The target was the bleomycin resistance protein from Alphaproteobacteria: MLISTCGILPVRDLDVTAEFYTKLGFKETGRWTGSGYLIMVMDTVEVHFAHNPENDPATSQCAIYIRTDDVDTLSAHIETLGIPAEGFPRFKPAEDKSWEMRELHLLDPDGNLLRIGQFM

The starting binder was a nanobody of 116 residues: EVQLVESGGGLVQAGGSLRLSCAASGSIFDIISIGWYRQAPGKQRVVVASILSDGSTYYSNSVKGRFTISRDNAKNTVYLQMNSLKPEDTAVYYCWLFKGSSSGYWGQGTQVTVSS

Computed backbone of the complex, before any changes:
Amino acid sequence: MLISTCGILPVRDLDVTAEFYTKLGFKETGRWTGSGYLIMVMDTVEVHFAHNPENDPATSQCAIYIRTDDVDTLSAHIETLGIPAEGFPRFKPAEDKSWEMRELHLLDPDGNLLRIGQFM
Amino acid sequence: EVQLVESGGGLVQAGGSLRLSCAASGSIFDIISIGWYRQAPGKQRVVVASILSDGSTYYSNSVKGRFTISRDNAKNTVYLQMNSLKPEDTAVYYCWLFKGSSSGYWGQGTQVTVSS
């Protein structure tokens, strides 16, 4: 029986990543600076980060999809962080999508895409 | 588990003022953010104002300079002072609280109606 899965996202700077994801509401649960690894958790959602100083946000194709039972509260919180609509990071607030999901879209400072959605 | 109860809505003429209150059933010392959003009929919810844990505030452009958000940690209460109200401010106002959990906390809302 498989139990769970999580993303492993490339990042240029573990401290920048930890600060960004902490503002989103994640908590740091592990860090191995010598091997360049970071674990951040919110609720049951676990995301890992691997240090890659050569990462280029503009060419990133990394994405994860997160399901939530309350995309609107999370979207309201993230909006208060003042993340711009363009660049890295960037944020699009929750809105209804034609595939019957209500989703917010967020790129972290390294260009990793978080799609966070709730069934309508 | 924190429950939120909004109050202070009502009918007011344009140019008037209202003060909304959001009482939390538990401590708000360890919250990440707390605030207000509104929803007009047929429109999506929009954030109006919020406070982060460090005390910094956010206001949407449509209310900046007219609305003031504040908190009283001793009473576990957040306020929205709404001045210079316009008919465009007519909506149901909801408070929300984020503690870094995916489970949202919001009340049933309070109606604000601004007549011309």

The site centred on the target helix bearing T73, A76, H77 and T80. The nanobody's I32, W96 and F98 gathered around H77, its CDR2 lay against T80 and L81, and its CDR3 serines reached the target's loop residue D43. All structures here were predicted, and every verdict on binding came from computation rather than experiment. Residues are numbered sequentially along each chain, not by an antibody scheme. Each round changed the nanobody and compared it with the incumbent, the best design so far.

The first round combined L52Y in CDR2 with S102N and G104R in CDR3. L52 had rested on the target's L81, S102 had hydrogen-bonded to D43, and the backbone of G104 to D70. The variant ranked far lower, with no reliable placement on the target. Larger side chains may have crowded these contacts, but no single change could be blamed.

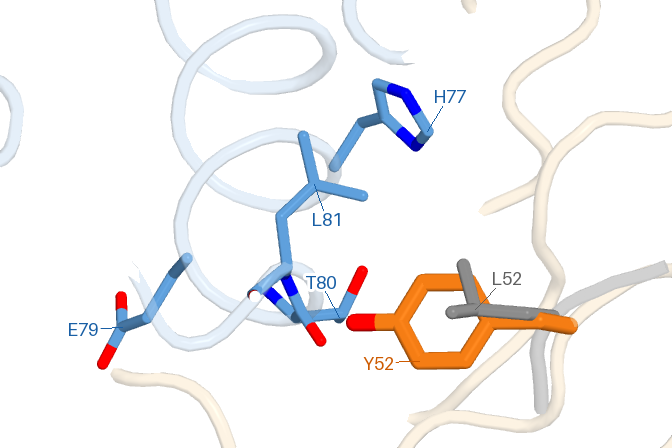
L52Y, overlaid on the earlier pose near H77, E79, T80 and L81, with the old side chain gray, the new one orange and target residues blue. The close-ups each come from a single predicted structure, whose polar contacts are dashed; the text counts only contacts that most of the models share.

Next came S33A, S101T, S102W and G104D. In CDR1, S33 had hydrogen-bonded to the target's H77, while S101 and S102 bonded to D43 and G104 to D70. This set ranked far lower, and its pose was uncertain. Alanine cannot make the serine's side-chain bond, and an aspartate near D70 could have been repelled.

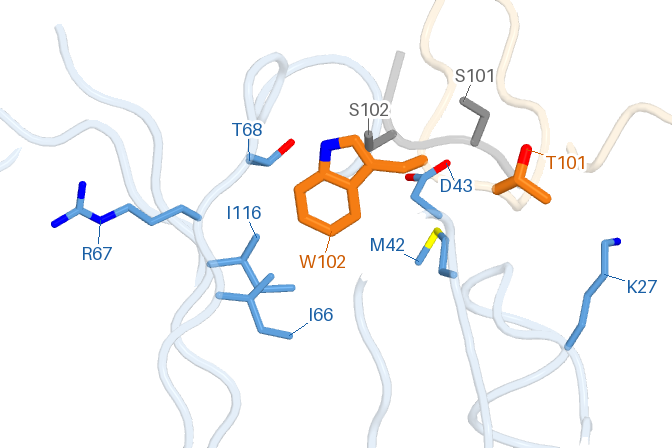
S102W and S101T, overlaid on the earlier pose near the target's M42, D43 and R67.

Round three tried Y58N alone, replacing a CDR2 ring that lay on the target's T80. It ranked lower. No dependable pose emerged, perhaps because the shorter asparagine gave up that packing in this setting.

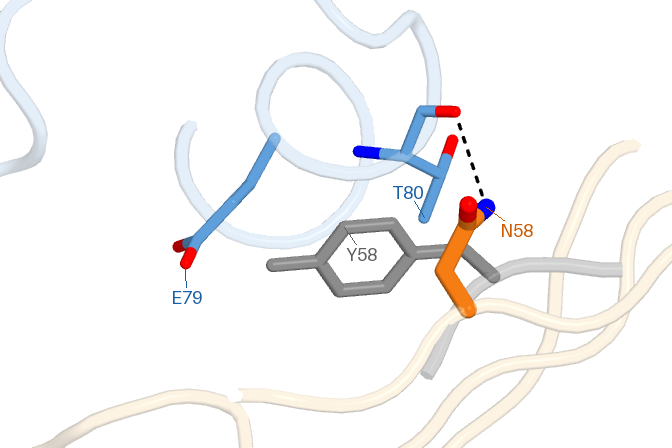
Y58N beside the target's E79 and T80.

Round four made I28L, at a CDR1 position with no stable target contact. The design ranked higher and became the incumbent. The leucine made no stable contact either, but the nanobody's S50 gained a hydrogen bond to the target's T80, and L52 packed against that threonine as W96 left it. The effect was presumably indirect, through the shape of the loop.

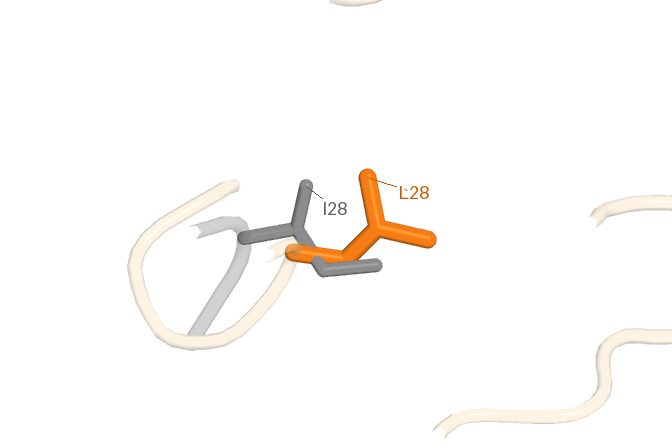
I28L, with no target residue near enough to draw.

Round five brought I32V, L52A, Y58E and S101L. I32 had leaned on the target's H77, L52 on T80 and L81, and Y58 on E79 and T80, with a hydrogen bond to E79; S101 only grazed D43. The result ranked far lower and could not be placed with confidence. Trimming two hydrophobic side chains and putting a negative charge near E79 were both plausible costs.

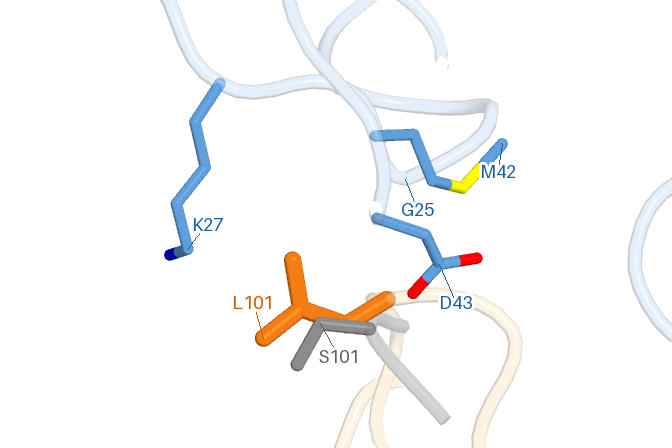
S101L near the target's K27, M42 and D43.

Round six stayed within CDR3, with F98I, G100A, S101Y and S103R. F98 had nestled against the target's G25, T73, L74 and H77. G100 and S101 brushed the region of D43, and S103 hydrogen-bonded to D69. Together the changes ranked far lower, leaving no trustworthy pose. Losing the flat ring may have mattered, though the other three changes confounded that reading.

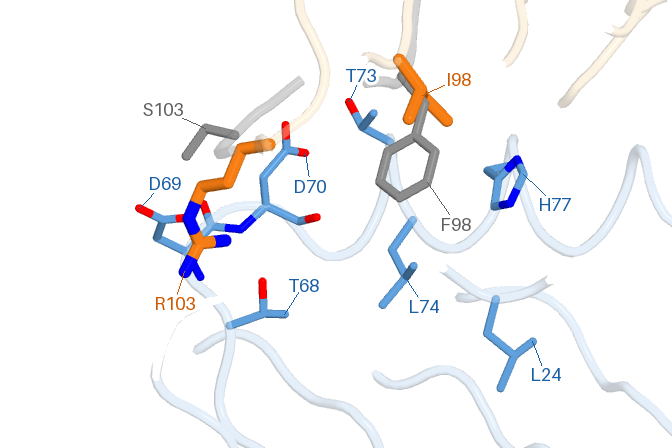
F98I and S103R, overlaid on the earlier pose near the target's D69, T73, L74 and H77.

Round seven tried I51L, Y58F, L97F and S102T. I51 and L97 had only skimmed the target's T80 and T73, respectively, whereas Y58 hydrogen-bonded to E79 and the backbone of S102 to D43. This combination ranked far lower, without a settled pose. Phenylalanine lacks the hydroxyl that could bond to E79, although the damage may have lain elsewhere.

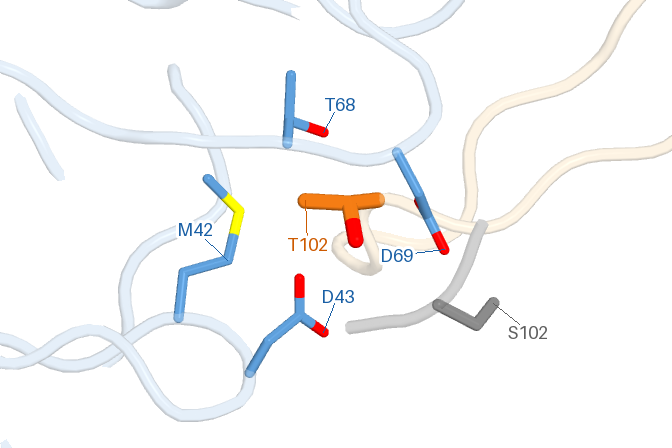
S102T, overlaid on the earlier pose near the target's M42, D43 and D69.

In round eight, F98P alone replaced the ring lying against the target's G25, T73, L74 and H77. That one change ranked far lower, and no convincing complex formed in the model. Proline offers much less packing surface and restricts the backbone, and either could have undone CDR3's fit.

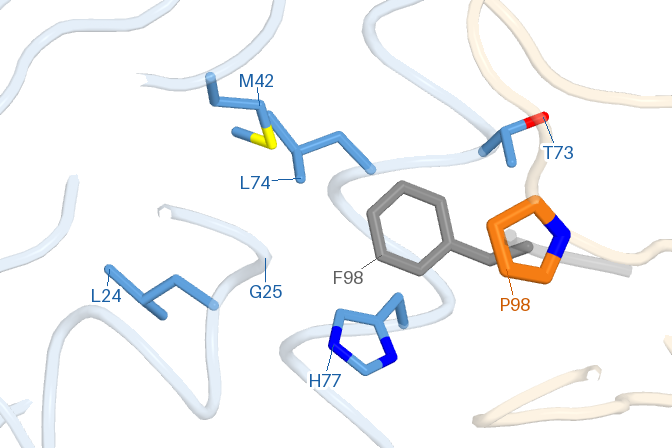
F98P, overlaid on the earlier pose among the target's G25, T73, L74 and H77.

Round nine joined S33T, T57I, Y58N and S101N. S33 had bonded to the target's H77, and Y58 had engaged E79 and T80. T57 had no lasting contact, and S101 scarcely reached D43. The design ranked far higher, and all four changes were kept.

The pose shifted. T33 retained the H77 bond and added packing on T80, while N58 bonded to T80's backbone; I57 and N101 still touched little or nothing. The nanobody's D30 gained a salt bridge to the target's K27, and framework Y37 bonded to the backbone of A76 and packed on T80. Some contacts disappeared, including the bond from framework Q44 to the target's R102. Since Y58N alone had ranked lower, its effect apparently depended on the surrounding sequence and pose.

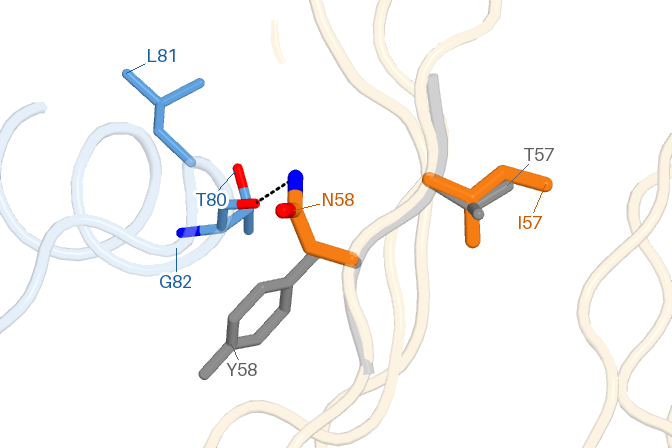
Y58N and T57I near the target's T80, L81 and G82, with the old binder overlaid on the new pose.

Round ten introduced F29S, I32L and S103K. F29 had no regular partner, I32 sat against the target's H77, and S103 lightly touched T73. Ranking higher, this variant took over as incumbent with all three changes. Their own contacts stayed much the same, but the nanobody's T33 now packed on H77 and hydrogen-bonded to T80, while L52 lost the target's K23 and F98 lost L74. CDR1 may have settled better against the helix.

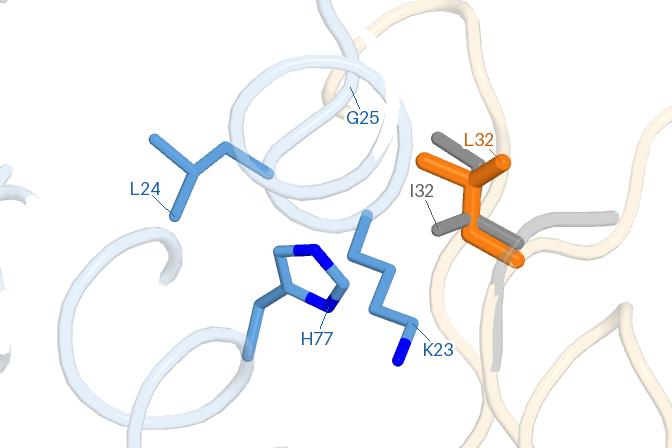
I32L beside the target's K23, L24, G25 and H77.

Round eleven tested S50L, F98Y and K103L. S50 had packed on the target's T80 and bonded to its backbone, F98 had covered T73 and H77, and K103 just reached T73. The trio ranked far lower, with its placement in doubt. Leucine could not supply the serine's hydroxyl, and tyrosine's extra hydroxyl may have lacked room.

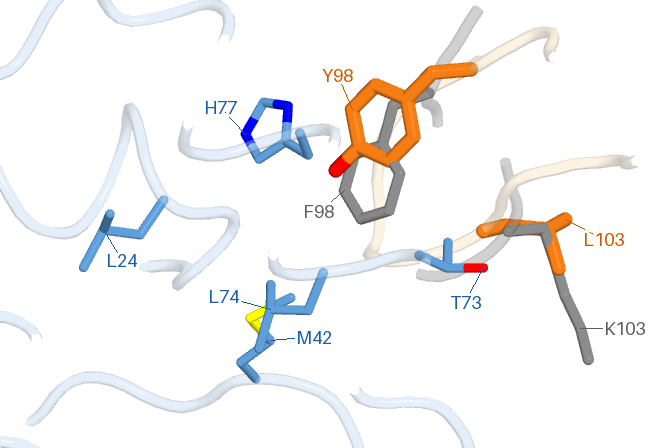
F98Y and K103L near the target's M42, T73, L74 and H77.

Round twelve made only W96Y, exchanging the CDR3 tryptophan that spanned the target's T73, A76 and H77. It ranked far lower. Yet the tyrosine packed on A76, H77 and T80 and hydrogen-bonded to the backbone of T73 and H77. Those contacts did not explain the drop; perhaps the broader tryptophan ring simply fitted the helix better.

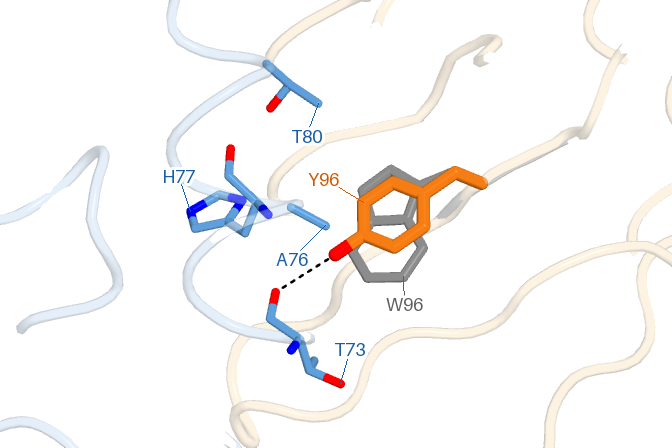
W96Y against the target's T73, A76, H77 and T80.

Round thirteen combined L28T, D30N, L32I and N58Y. L28 had stood clear of the target, D30 had paired with K27, L32 had touched H77, and N58 had bonded to T80's backbone. The variant ranked about level, so the incumbent stayed. The salt bridge vanished, as did the T80 bonds from positions 33 and 58. I32 still met H77, Y58 lay on the target's G82, and L52 and F98 regained K23 and L74. Added packing may have offset the lost polar contacts.

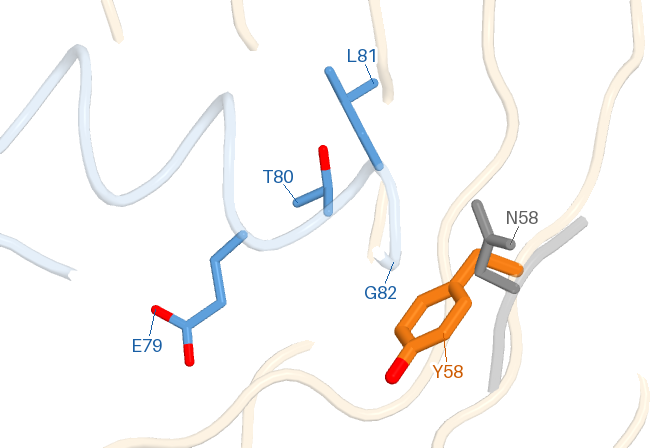
N58Y near the target's E79, T80, L81 and G82.

Round fourteen tried D54E in CDR2, where the aspartate formed a salt bridge with the target's K23 but sat near the like charge of E19. The ranking hardly moved, and the change was not kept. Glutamate preserved the bridge without the close approach to E19, while the nanobody's L52 and N58 picked up packing on K23 and G82. Either acid seemed to serve.

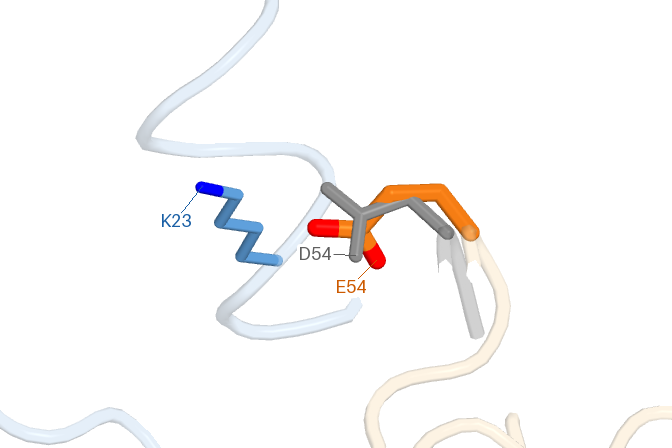
D54E beside the target's K23.

In round fifteen, T33Y replaced the threonine that packed on the target's H77 and bonded to T80. This design ranked far lower and had no credible pose. A position that had accommodated serine and threonine probably had no space for an aromatic ring.

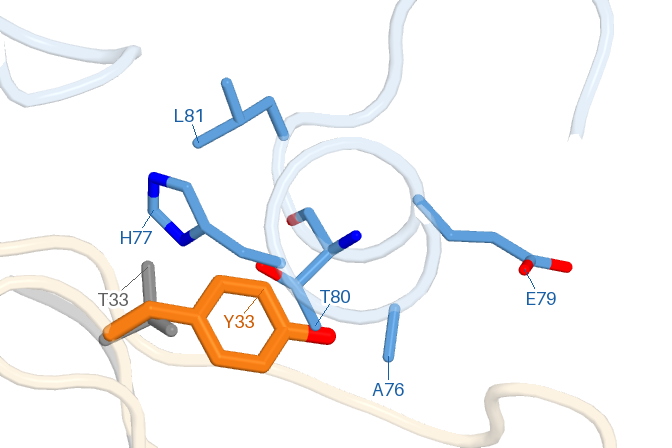
T33Y, overlaid on the earlier pose near the target's A76, H77 and T80.

Round sixteen brought D30N, L32F and F98T. D30 had paired with the target's K27, L32 had rested on H77, and F98 on both T73 and H77. The set ranked far lower, its pose unresolved. Because D30N had appeared in a variant that held level, disturbed packing around H77 was the likelier cause.

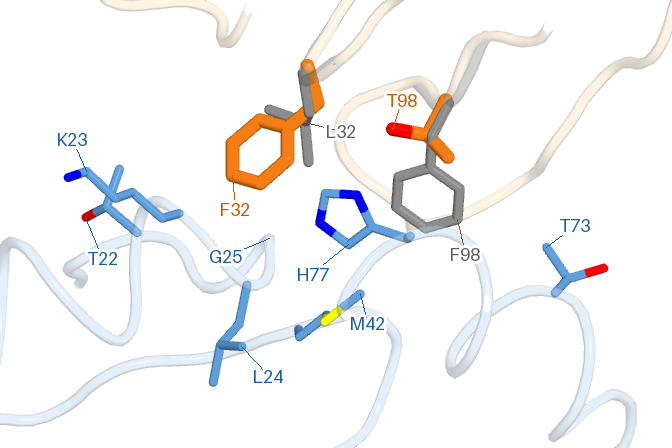
F98T and L32F, overlaid on the earlier pose near the target's L24, T73 and H77.

The best design overall was therefore the one from round ten, carrying I28L, F29S, I32L, S33T, T57I, Y58N, S101N and S103K. It ranked far higher than the start, with a confidently predicted interface.

Its sequence was: EVQLVESGGGLVQAGGSLRLSCAASGSLSDILTIGWYRQAPGKQRVVVASILSDGSINYSNSVKGRFTISRDNAKNTVYLQMNSLKPEDTAVYYCWLFKGNSKGYWGQGTQVTVSS

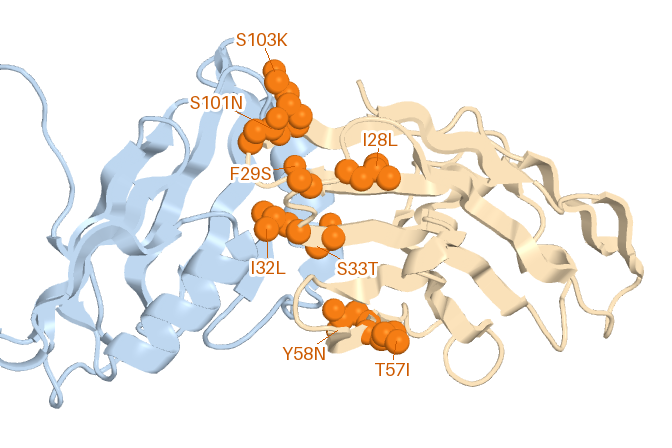
The final complex, with the target pale blue, the binder pale orange and side chains differing from the start as orange spheres.

What the predictions favored was a close fit along the target helix from T73 to L81. Around H77, that meant tryptophan at nanobody position 96, phenylalanine at 98, leucine or isoleucine at 32, and a small hydroxyl-bearing residue at 33. Every variant that replaced F98 ranked far lower, though only proline was tested alone. Around the target's A76 and T80, the nanobody's Y37, S50 and N58 supplied hydrogen bonds to the backbone, while V47 packed on E79 and T80, and L52 on L81.

At the edges, acids at nanobody positions 30 and 54 met the target's K27 and K23, though the first bridge appeared dispensable, and S102 bonded to D43. The predictions argued against bulk at position 33, against giving up either CDR3 ring, and against assuming that extra hydrogen bonds could make up for a change in shape.